Reshaping a nanobody against an acylphosphatase

The starting design was a 126-residue nanobody with no well-defined position on its target, an acylphosphatase from the Rhizobium/Agrobacterium group. All structures and binding effects described here were computed, and none was measured.

Target: MQAQREIMVIHGRFDPAPFLAWIVRHARKLGLHNEIAHASGDRIELRTEGPDELLSALEMACLLGPIEAWIDTIDRNLVHEHACDPCSPAFSPPPKNAP

Starting nanobody: QVQLVESGGGLVQPGGSLRLSCAASGSISSITRRGWYRQAPGKQRELVAHIMHDGFTNYADSVKGRFTISRDNAKNTVYLQMNSLKPEDTAVYYCNEETFYYSGGSLRLRKEDPSWGQGTQVTVSS

The predicted pose of the binder on its target:
């Protein structure tokens, strides 16, 4: 399977506990790897991994959400395998070594 | 701008059925969430059901098993089949459409022209 690693950020107004349960159920049904990085009443951040088609299916499930969830945006950001943050310009990333 | 027209409301006895329709015109997005909301006198408007453009649905606990939301994409129409109606279902029912679009890889709610219908009265009484 060609897997992509992404950070998915959901903005809106919701109760995070039932929304996280919703997300976990749907990700499991899709066979996606995910980790919760942040969860509050206005923002949920997921580190997700899987094929783009299945990540898009999870995105649509999040738009629906549990009852009474209100969604403003869903951001999907690709995570590069050798990242530090890729410089948006053509700059070289800094060395990873601490000394 | 999307225009929404509800129909199918009326007076019905408890245990009866009604089917509400919400026809949309002017829709320009393929990514939509359509919903039915209801508002009884003196209460806040509450969500009844949602349906996504791809057919995925969700329901309020108070209507699960009794109401069914569906859509006919060829007619751009969303239906709410209401069975086993109770007096507490009495309300004005509104349909709505939220549209989403991609910008810079992000899926965003289009906020500038939220689309609501004018409402249709459903009364459940002996």
């Amino acid at each position: 399977m060609q897997a992509q690693r992404e950070i998915m950020v959901i903005h809106g107004r919701f109760d995070p506990a039932p929304f996280l349960a919703w997300i976990v159920r749907h990700a499991r049904k899709l066979g996606l790897h995910n980790e919760i990085a942040h969860a509050s009443g206005d923002r949920i951040e997921l580190r997700t991994e899987g094929p783009d088609e299945l990540l898009s299916a999870l995105e649509m499930a999040c738009l629906l959400g549990p009852i009474e969830a209100w969604i403003d945006t869903i951001d999907r950001n690709l995570v590069h395998e050798h990242a530090c943050d890729p410089c948006s310009p053509a700059f070289s990333p800094p060395p990873k070594n601490a000394p | 701008q999307v225009q929404l027209v509800e129909s199918g409301g009326g007076l019905v006895q408890p245990g009866g059925s009604l089917r509400l329709s919400c026809a949309a015109s002017g829709s320009i997005s393929s990514i939509t969430r359509r919903g039915w909301y209801r508002q009884a006198p003196g209460k806040q408007r509450e969500l009844v059901a949602h349906i996504m453009h791809d057919g995925f649905t969700n329901y309020a606990d108070s209507v699960k098993g009794r109401f069914t939301i569906s859509r006919d994409n060829a007619k751009n129409t969303v239906y709410l089949q209401m069975n086993s109606l109770k007096p507490e279902d009495t309300a004005v029912y509104y349909c709505n459409e939220e549209t989403f679009y991609y910008s810079g890889g992000s899926l965003r709610l289009r906020k500038e022209d939220p689309s609501w219908g004018q409402g249709t009265q459903v009364t459940v009484s002996s």

Residues were numbered sequentially along each chain, not by an antibody scheme. Every substitution was in the nanobody, and each variant was built on and compared with the best design so far, the baseline.

Variant 1. Y102F and L109V removed a hydroxyl and shortened a side chain in CDR3, where neither original residue had contacts that could be assigned. The variant ranked lower. It too lacked a reliable pose, so no contact explained the drop.

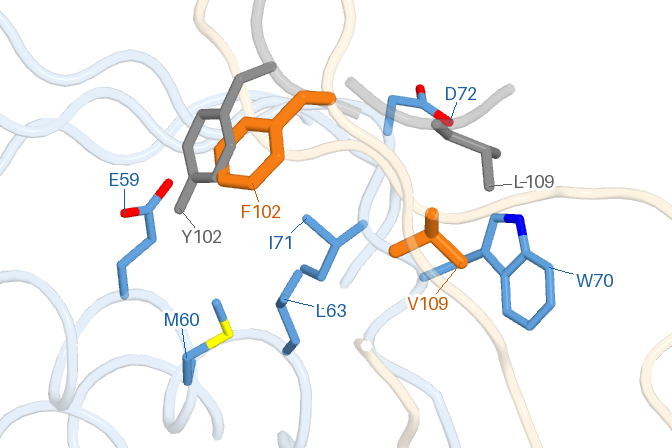
Y102F and L109V are shown near target Glu59, Leu63 and Trp70, with old side chains gray, new ones orange and target residues blue. Throughout, dashed lines are the polar contacts of just the one model drawn; a bond that most other predictions lack is treated as absent in the text.

Variant 2. M52Y in CDR2 and R108H in CDR3 put rings in place of long, flexible side chains with no known partners. Predicted affinity decreased. The placement stayed uncertain, and the two effects could not be separated.

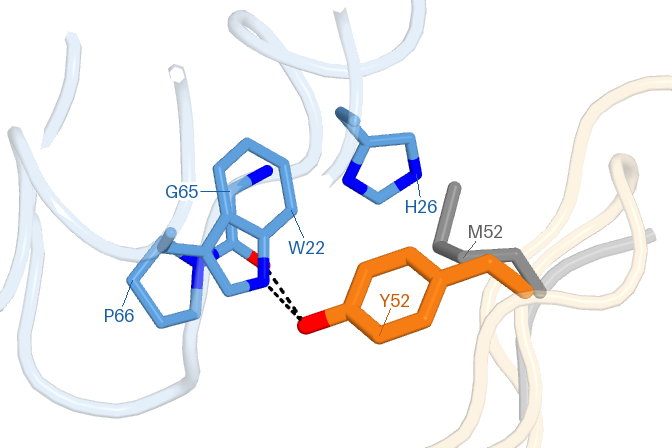
M52Y is shown with target Trp22, His26 and Pro66, the old binder overlaid on the new pose.

Variant 3. R33T in CDR1 and L109S in CDR3 replaced a charged and a hydrophobic residue, neither with defined contacts, by small polar ones. Predicted binding was reduced, and again no dependable interface emerged.

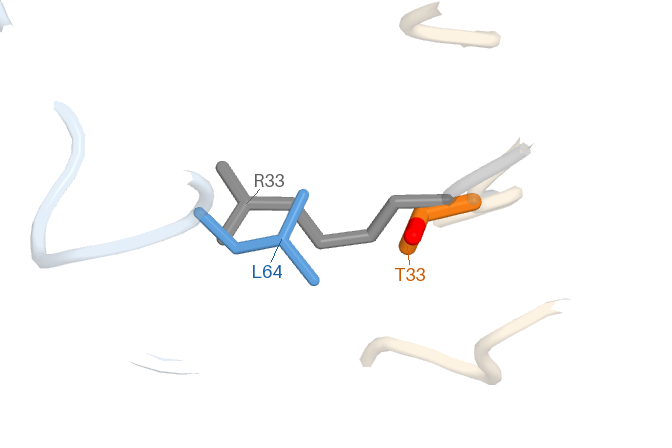
R33T is shown with target Leu64, the old binder overlaid on the new pose.

Variant 4. R33S in CDR1 came with D54G and F56Y in CDR2, removing two charges and adding a phenolic hydroxyl at sites without established partners. This combination ranked lower, with its position still unresolved.

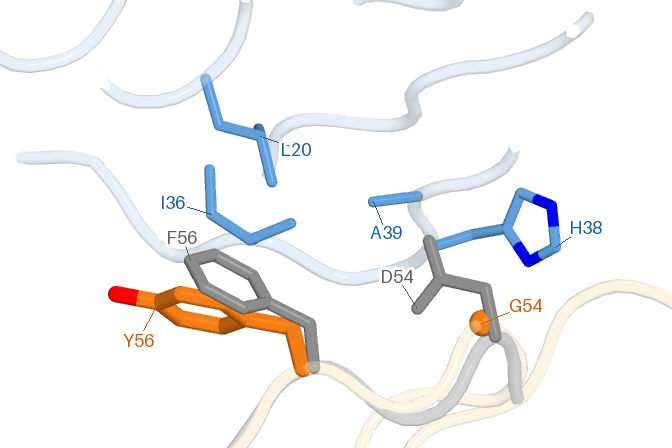
F56Y and D54G are shown with target Leu20, Ile36 and His38, the old binder overlaid on the new pose.

Variant 5. T57L made CDR2 more hydrophobic, while S106K added a positive charge to CDR3. Neither old residue had an identifiable contact. Predicted affinity was lower, and there was no credible pose to say why.

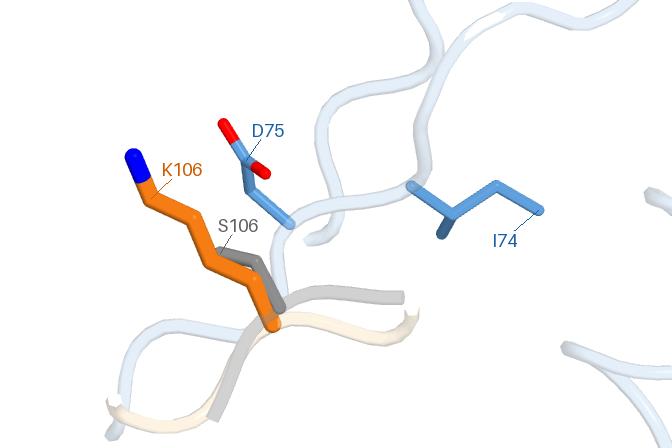
S106K is shown with target Ile74 and Asp75.

Variant 6. H53Y in CDR2 was joined by S106T and L109I in CDR3, introducing a larger ring and two beta-branched side chains where contacts were still undefined. Predicted affinity fell, and the nanobody remained unsettled on the target.

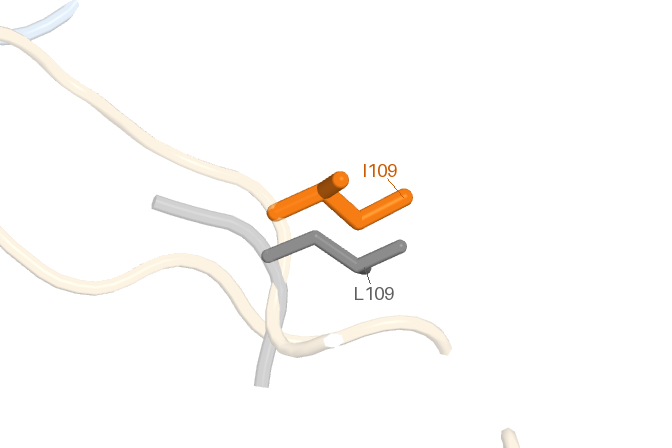
L109I is shown with the old binder overlaid on the new pose and no target residue close enough to draw.

Variant 7. H50F, N58Y and Y59W added aromatic bulk across CDR2, at positions with no assigned partners. The variant ranked lower. The extra ring surface did not produce a convincing pose.

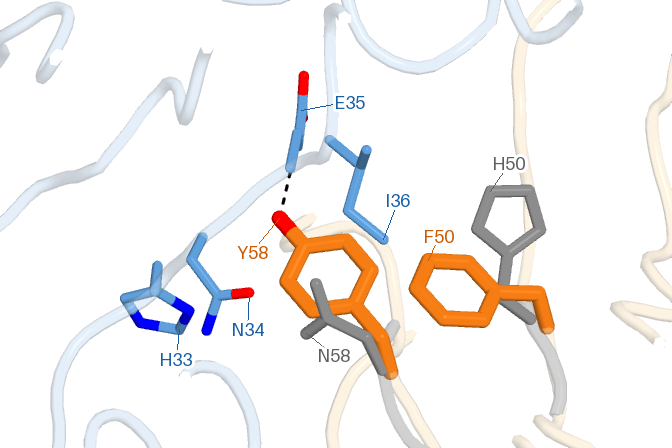
N58Y and H50F are shown with target His33, Asn34, Glu35 and Ile36, the old binder overlaid on the new pose.

Variant 8. M52Y was made on its own in CDR2, where the methionine's contacts remained unknown. Predicted binding was reduced. Tyrosine was therefore unfavorable here by itself, though the uncertain placement left the cause open.

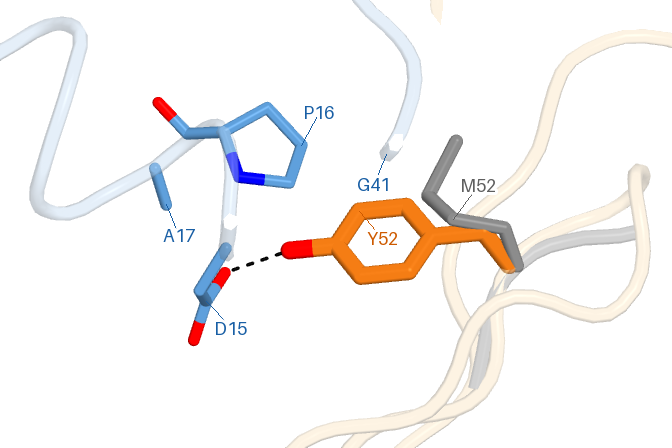
M52Y is shown with target Asp15, Pro16 and Ala17, the old binder overlaid on the new pose.

Variant 9. F56L in CDR2 and S106T in CDR3 exchanged a ring for an aliphatic side chain and added a methyl group, at sites without defined contacts. Predicted affinity increased greatly, and this became the baseline. A clear pose appeared, with Leu56 against the target's helical Ala61 and Leu64. Thr106 rested on target strand residues Thr73 and Asp75 and hydrogen-bonded to the aspartate. Leucine plausibly fitted the nonpolar helix surface, while threonine offered the strand both packing and a hydroxyl. Neither could take sole credit, and S106T had also been part of the lower-ranking variant 6.

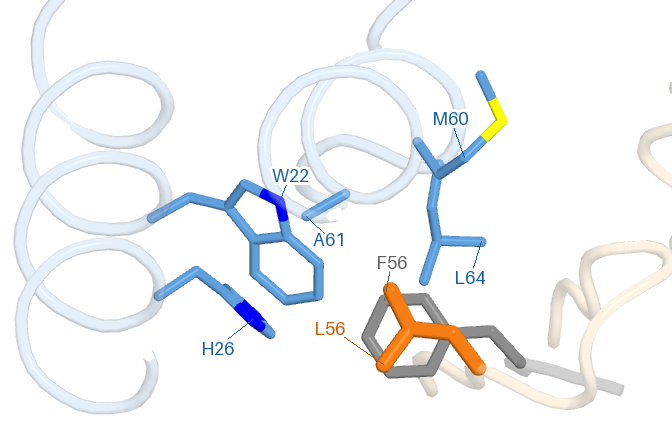
F56L is shown with target Trp22, Met60, Ala61 and Leu64.

Variant 10. F100Y added a hydroxyl to a CDR3 ring that lay against target Leu63. The variant ranked higher and was carried forward. Tyr100 kept that packing and gained a hydrogen bond to the backbone of target Ile71. With no other substitution present, the likely explanation was that the hydroxyl reached a polar strand atom without sacrificing the hydrophobic contact.

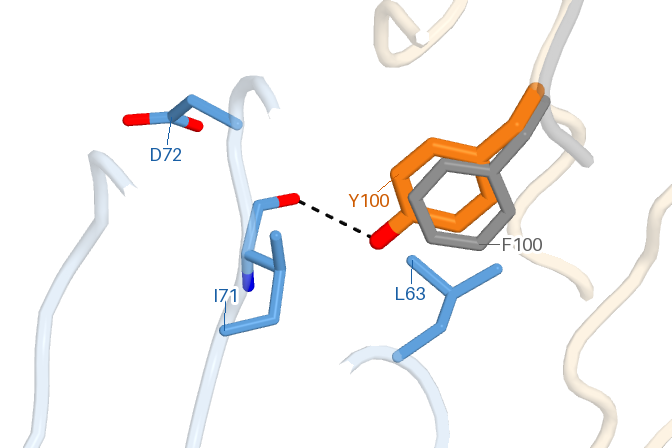
F100Y is shown with target Leu63, Ile71 and Asp72.

Variant 11. I31E put a negative charge in CDR1, where the isoleucine only grazed target Met60 and Leu63. Predicted affinity decreased sharply, and the baseline stayed. The pose was no longer reliable. A carboxylate is costly to remove from water, so placing one beside this hydrophobic patch probably mattered more than losing the isoleucine's faint contact.

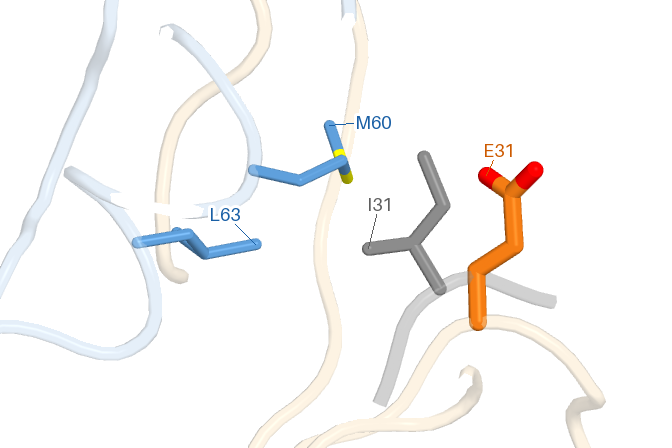
I31E is shown with target Met60 and Leu63, the variant overlaid on the earlier pose.

Variant 12. R33N shortened and neutralized a CDR1 residue that lay against target Leu64 and hydrogen-bonded to the backbone of Leu63, Leu64 and Ala69. Predicted binding was greatly reduced, so the substitution was dropped. The nanobody lost its defined placement. Backbone carbonyls at the end of a helix welcome a positive donor, and asparagine probably lacked the reach and charge to serve them. That reading also fitted the earlier threonine and serine variants, although those carried other changes.

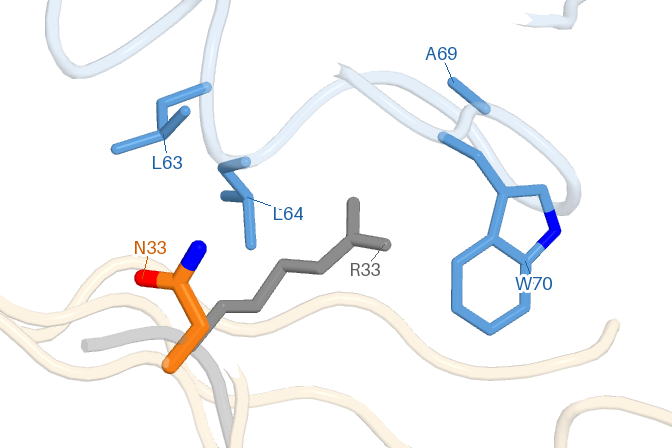
R33N is shown with target Leu63, Leu64 and Ala69, the variant overlaid on the earlier pose.

Variant 13. R33K changed that same arginine at the target's helix end, and G105N replaced a CDR3 glycine that only brushed target Ile74 and Arg76. Predicted affinity was higher, making this the new baseline. Lys33 kept the Leu64 packing and the bond to the Leu63 backbone, but not the arginine's other hydrogen bonds. Asn105 lay against target Arg76, paired with it backbone to backbone, and made further hydrogen bonds to that backbone and to target Asn77. The gain may have come from this firmer hold on the strand, with lysine preserving a long, positive side chain, but the two were not tested separately.

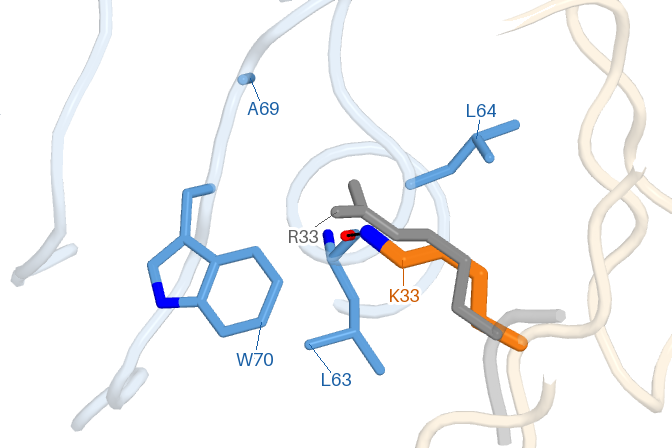
R33K is shown with target Leu63, Leu64 and Ala69.

Variant 14. M52L and N58D in CDR2 were combined with K111R in CDR3. Met52 had rested on target Leu63 and Leu64, while Asn58 had touched Trp22 and Leu64 and hydrogen-bonded to the Gly65 backbone. Lys111 had no persistent partner. Predicted binding was improved, and all three were kept. Leu52 extended its packing to target Met60, and Arg111 formed a salt bridge with target Asp72. Asp58 stayed on Trp22, left Leu64 and moved its hydrogen bond to the Ile67 backbone. Elsewhere, the nanobody's His50 bonded to the Gly65 backbone and met Ile67, Lys33 bonded to the Leu64 backbone, and His53 lost contact with Met60. Closer hydrophobic fit and the new charge pair could both have helped, though their shares were unknown.

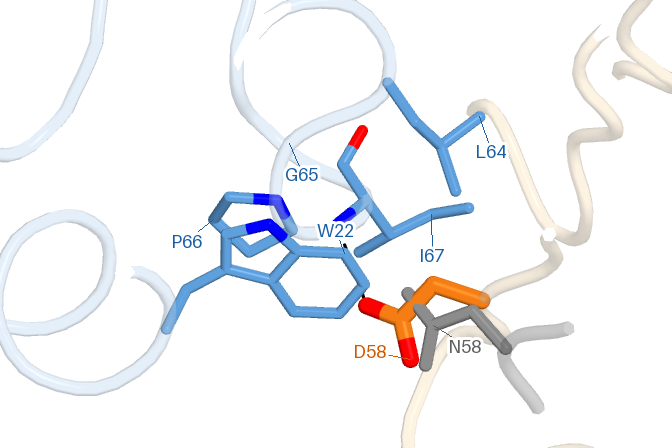
N58D is shown with target Trp22, Leu64, Gly65 and Ile67.

Variant 15. R110N removed a charge from a CDR3 position with no lasting target contact. Predicted binding was essentially unchanged, and the baseline was retained. Asn110 found no partner either, suggesting that this side chain contributed little. The nanobody's Tyr100 lost its packing against target Ile71 without evident cost.

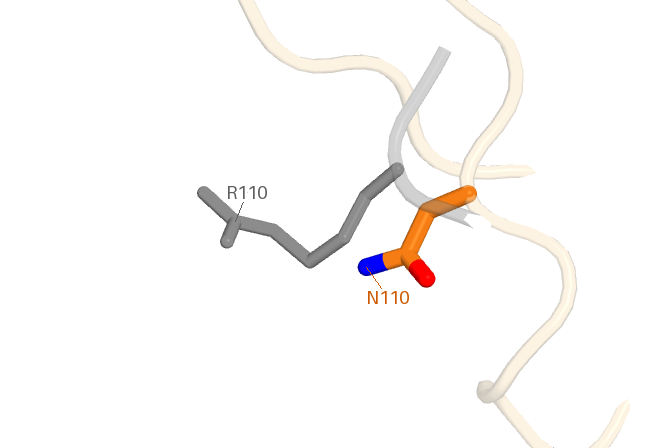
R110N is shown with no target residue close enough to draw.

Variant 16. S30R enlarged a CDR1 residue with no regular partner, and T57A trimmed a CDR2 residue that just skimmed target Trp22 and Leu64. The variant ranked about level with the baseline and was not adopted. Arg30 made no stable contact and Ala57 kept the same marginal ones, as might be expected at the rim of an interface.

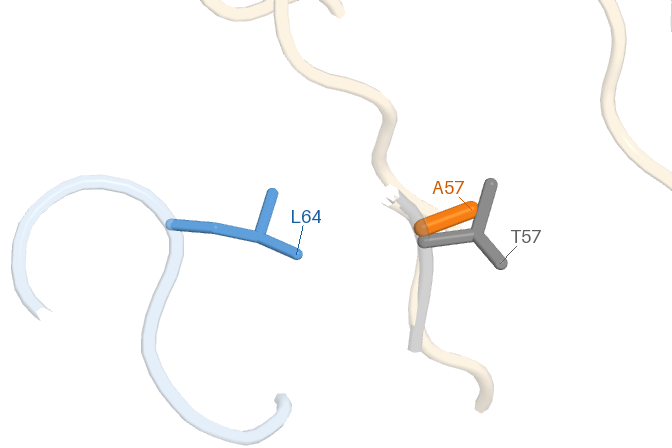
T57A is shown with target Leu64.

Variant 17. S30R was paired with I31Y in CDR1, where Ser30 had no consistent contact and Ile31 lightly touched target Leu63. Predicted affinity hardly moved, so the baseline stood. Neither new residue engaged the target steadily. Losing the isoleucine's contact thus seemed tolerable, supporting the idea that glutamate's charge had been the problem at position 31.

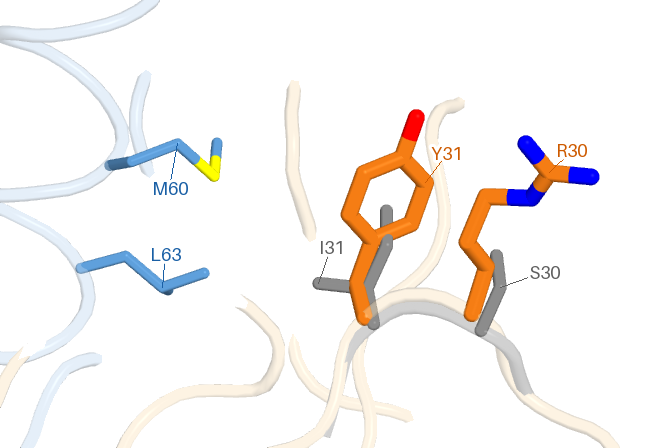
I31Y and S30R are shown with target Met60 and Leu63.

The best design overall was variant 14, which carried R33K, M52L, F56L, N58D, F100Y, G105N, S106T and K111R. It had a well-defined modelled interface and ranked far higher than the start.

Final nanobody: QVQLVESGGGLVQPGGSLRLSCAASGSISSITKRGWYRQAPGKQRELVAHILHDGLTDYADSVKGRFTISRDNAKNTVYLQMNSLKPEDTAVYYCNEETYYYSGNTLRLRREDPSWGQGTQVTVSS

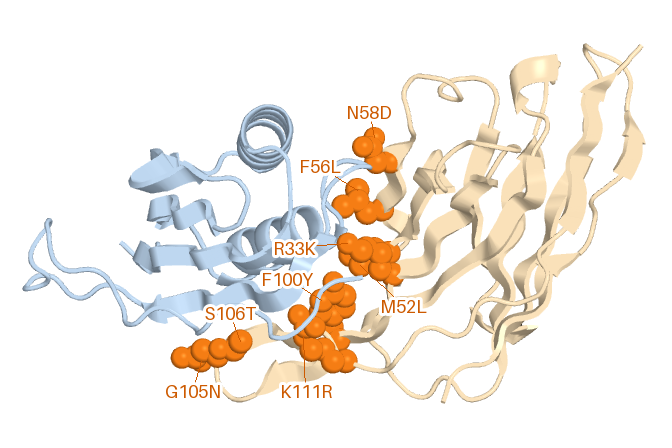
The final complex is shown with the target pale blue, the binder pale orange and side chains differing from the start as orange spheres.

So what did this target want? The predictions favored covering its hydrophobic helix surface, from Met60 to Leu64, with leucines at nanobody positions 52 and 56. They favored a long, positive side chain at 33 for the backbone at the helix end. His50 and Asp58 supplied hydrogen bonds to the following target loop, and framework Leu47 lay against its Ile67.

In CDR3, the predictions favored tyrosine at 100, combining packing with a hydrogen bond. Asn105, Leu107 and Leu109 paired their backbones with the target strand at Arg76, Ile74 and Asp72, with the leucines also providing nonpolar cover. A small hydroxyl-bearing residue at 106 suited target Asp75, and arginine at 111 suited Asp72. Glu98 and Tyr102 added hydrogen bonds to target Trp70 and Glu59. Much of this support came from combined substitutions or from contacts alone.

The clearest things to avoid, by these predictions, were a negative charge at nanobody position 31 and a short, neutral side chain at 33. Tyrosine at 52 was also disfavored in the starting design, whereas the changes tried at 30, 57 and 110 in the best design made little difference.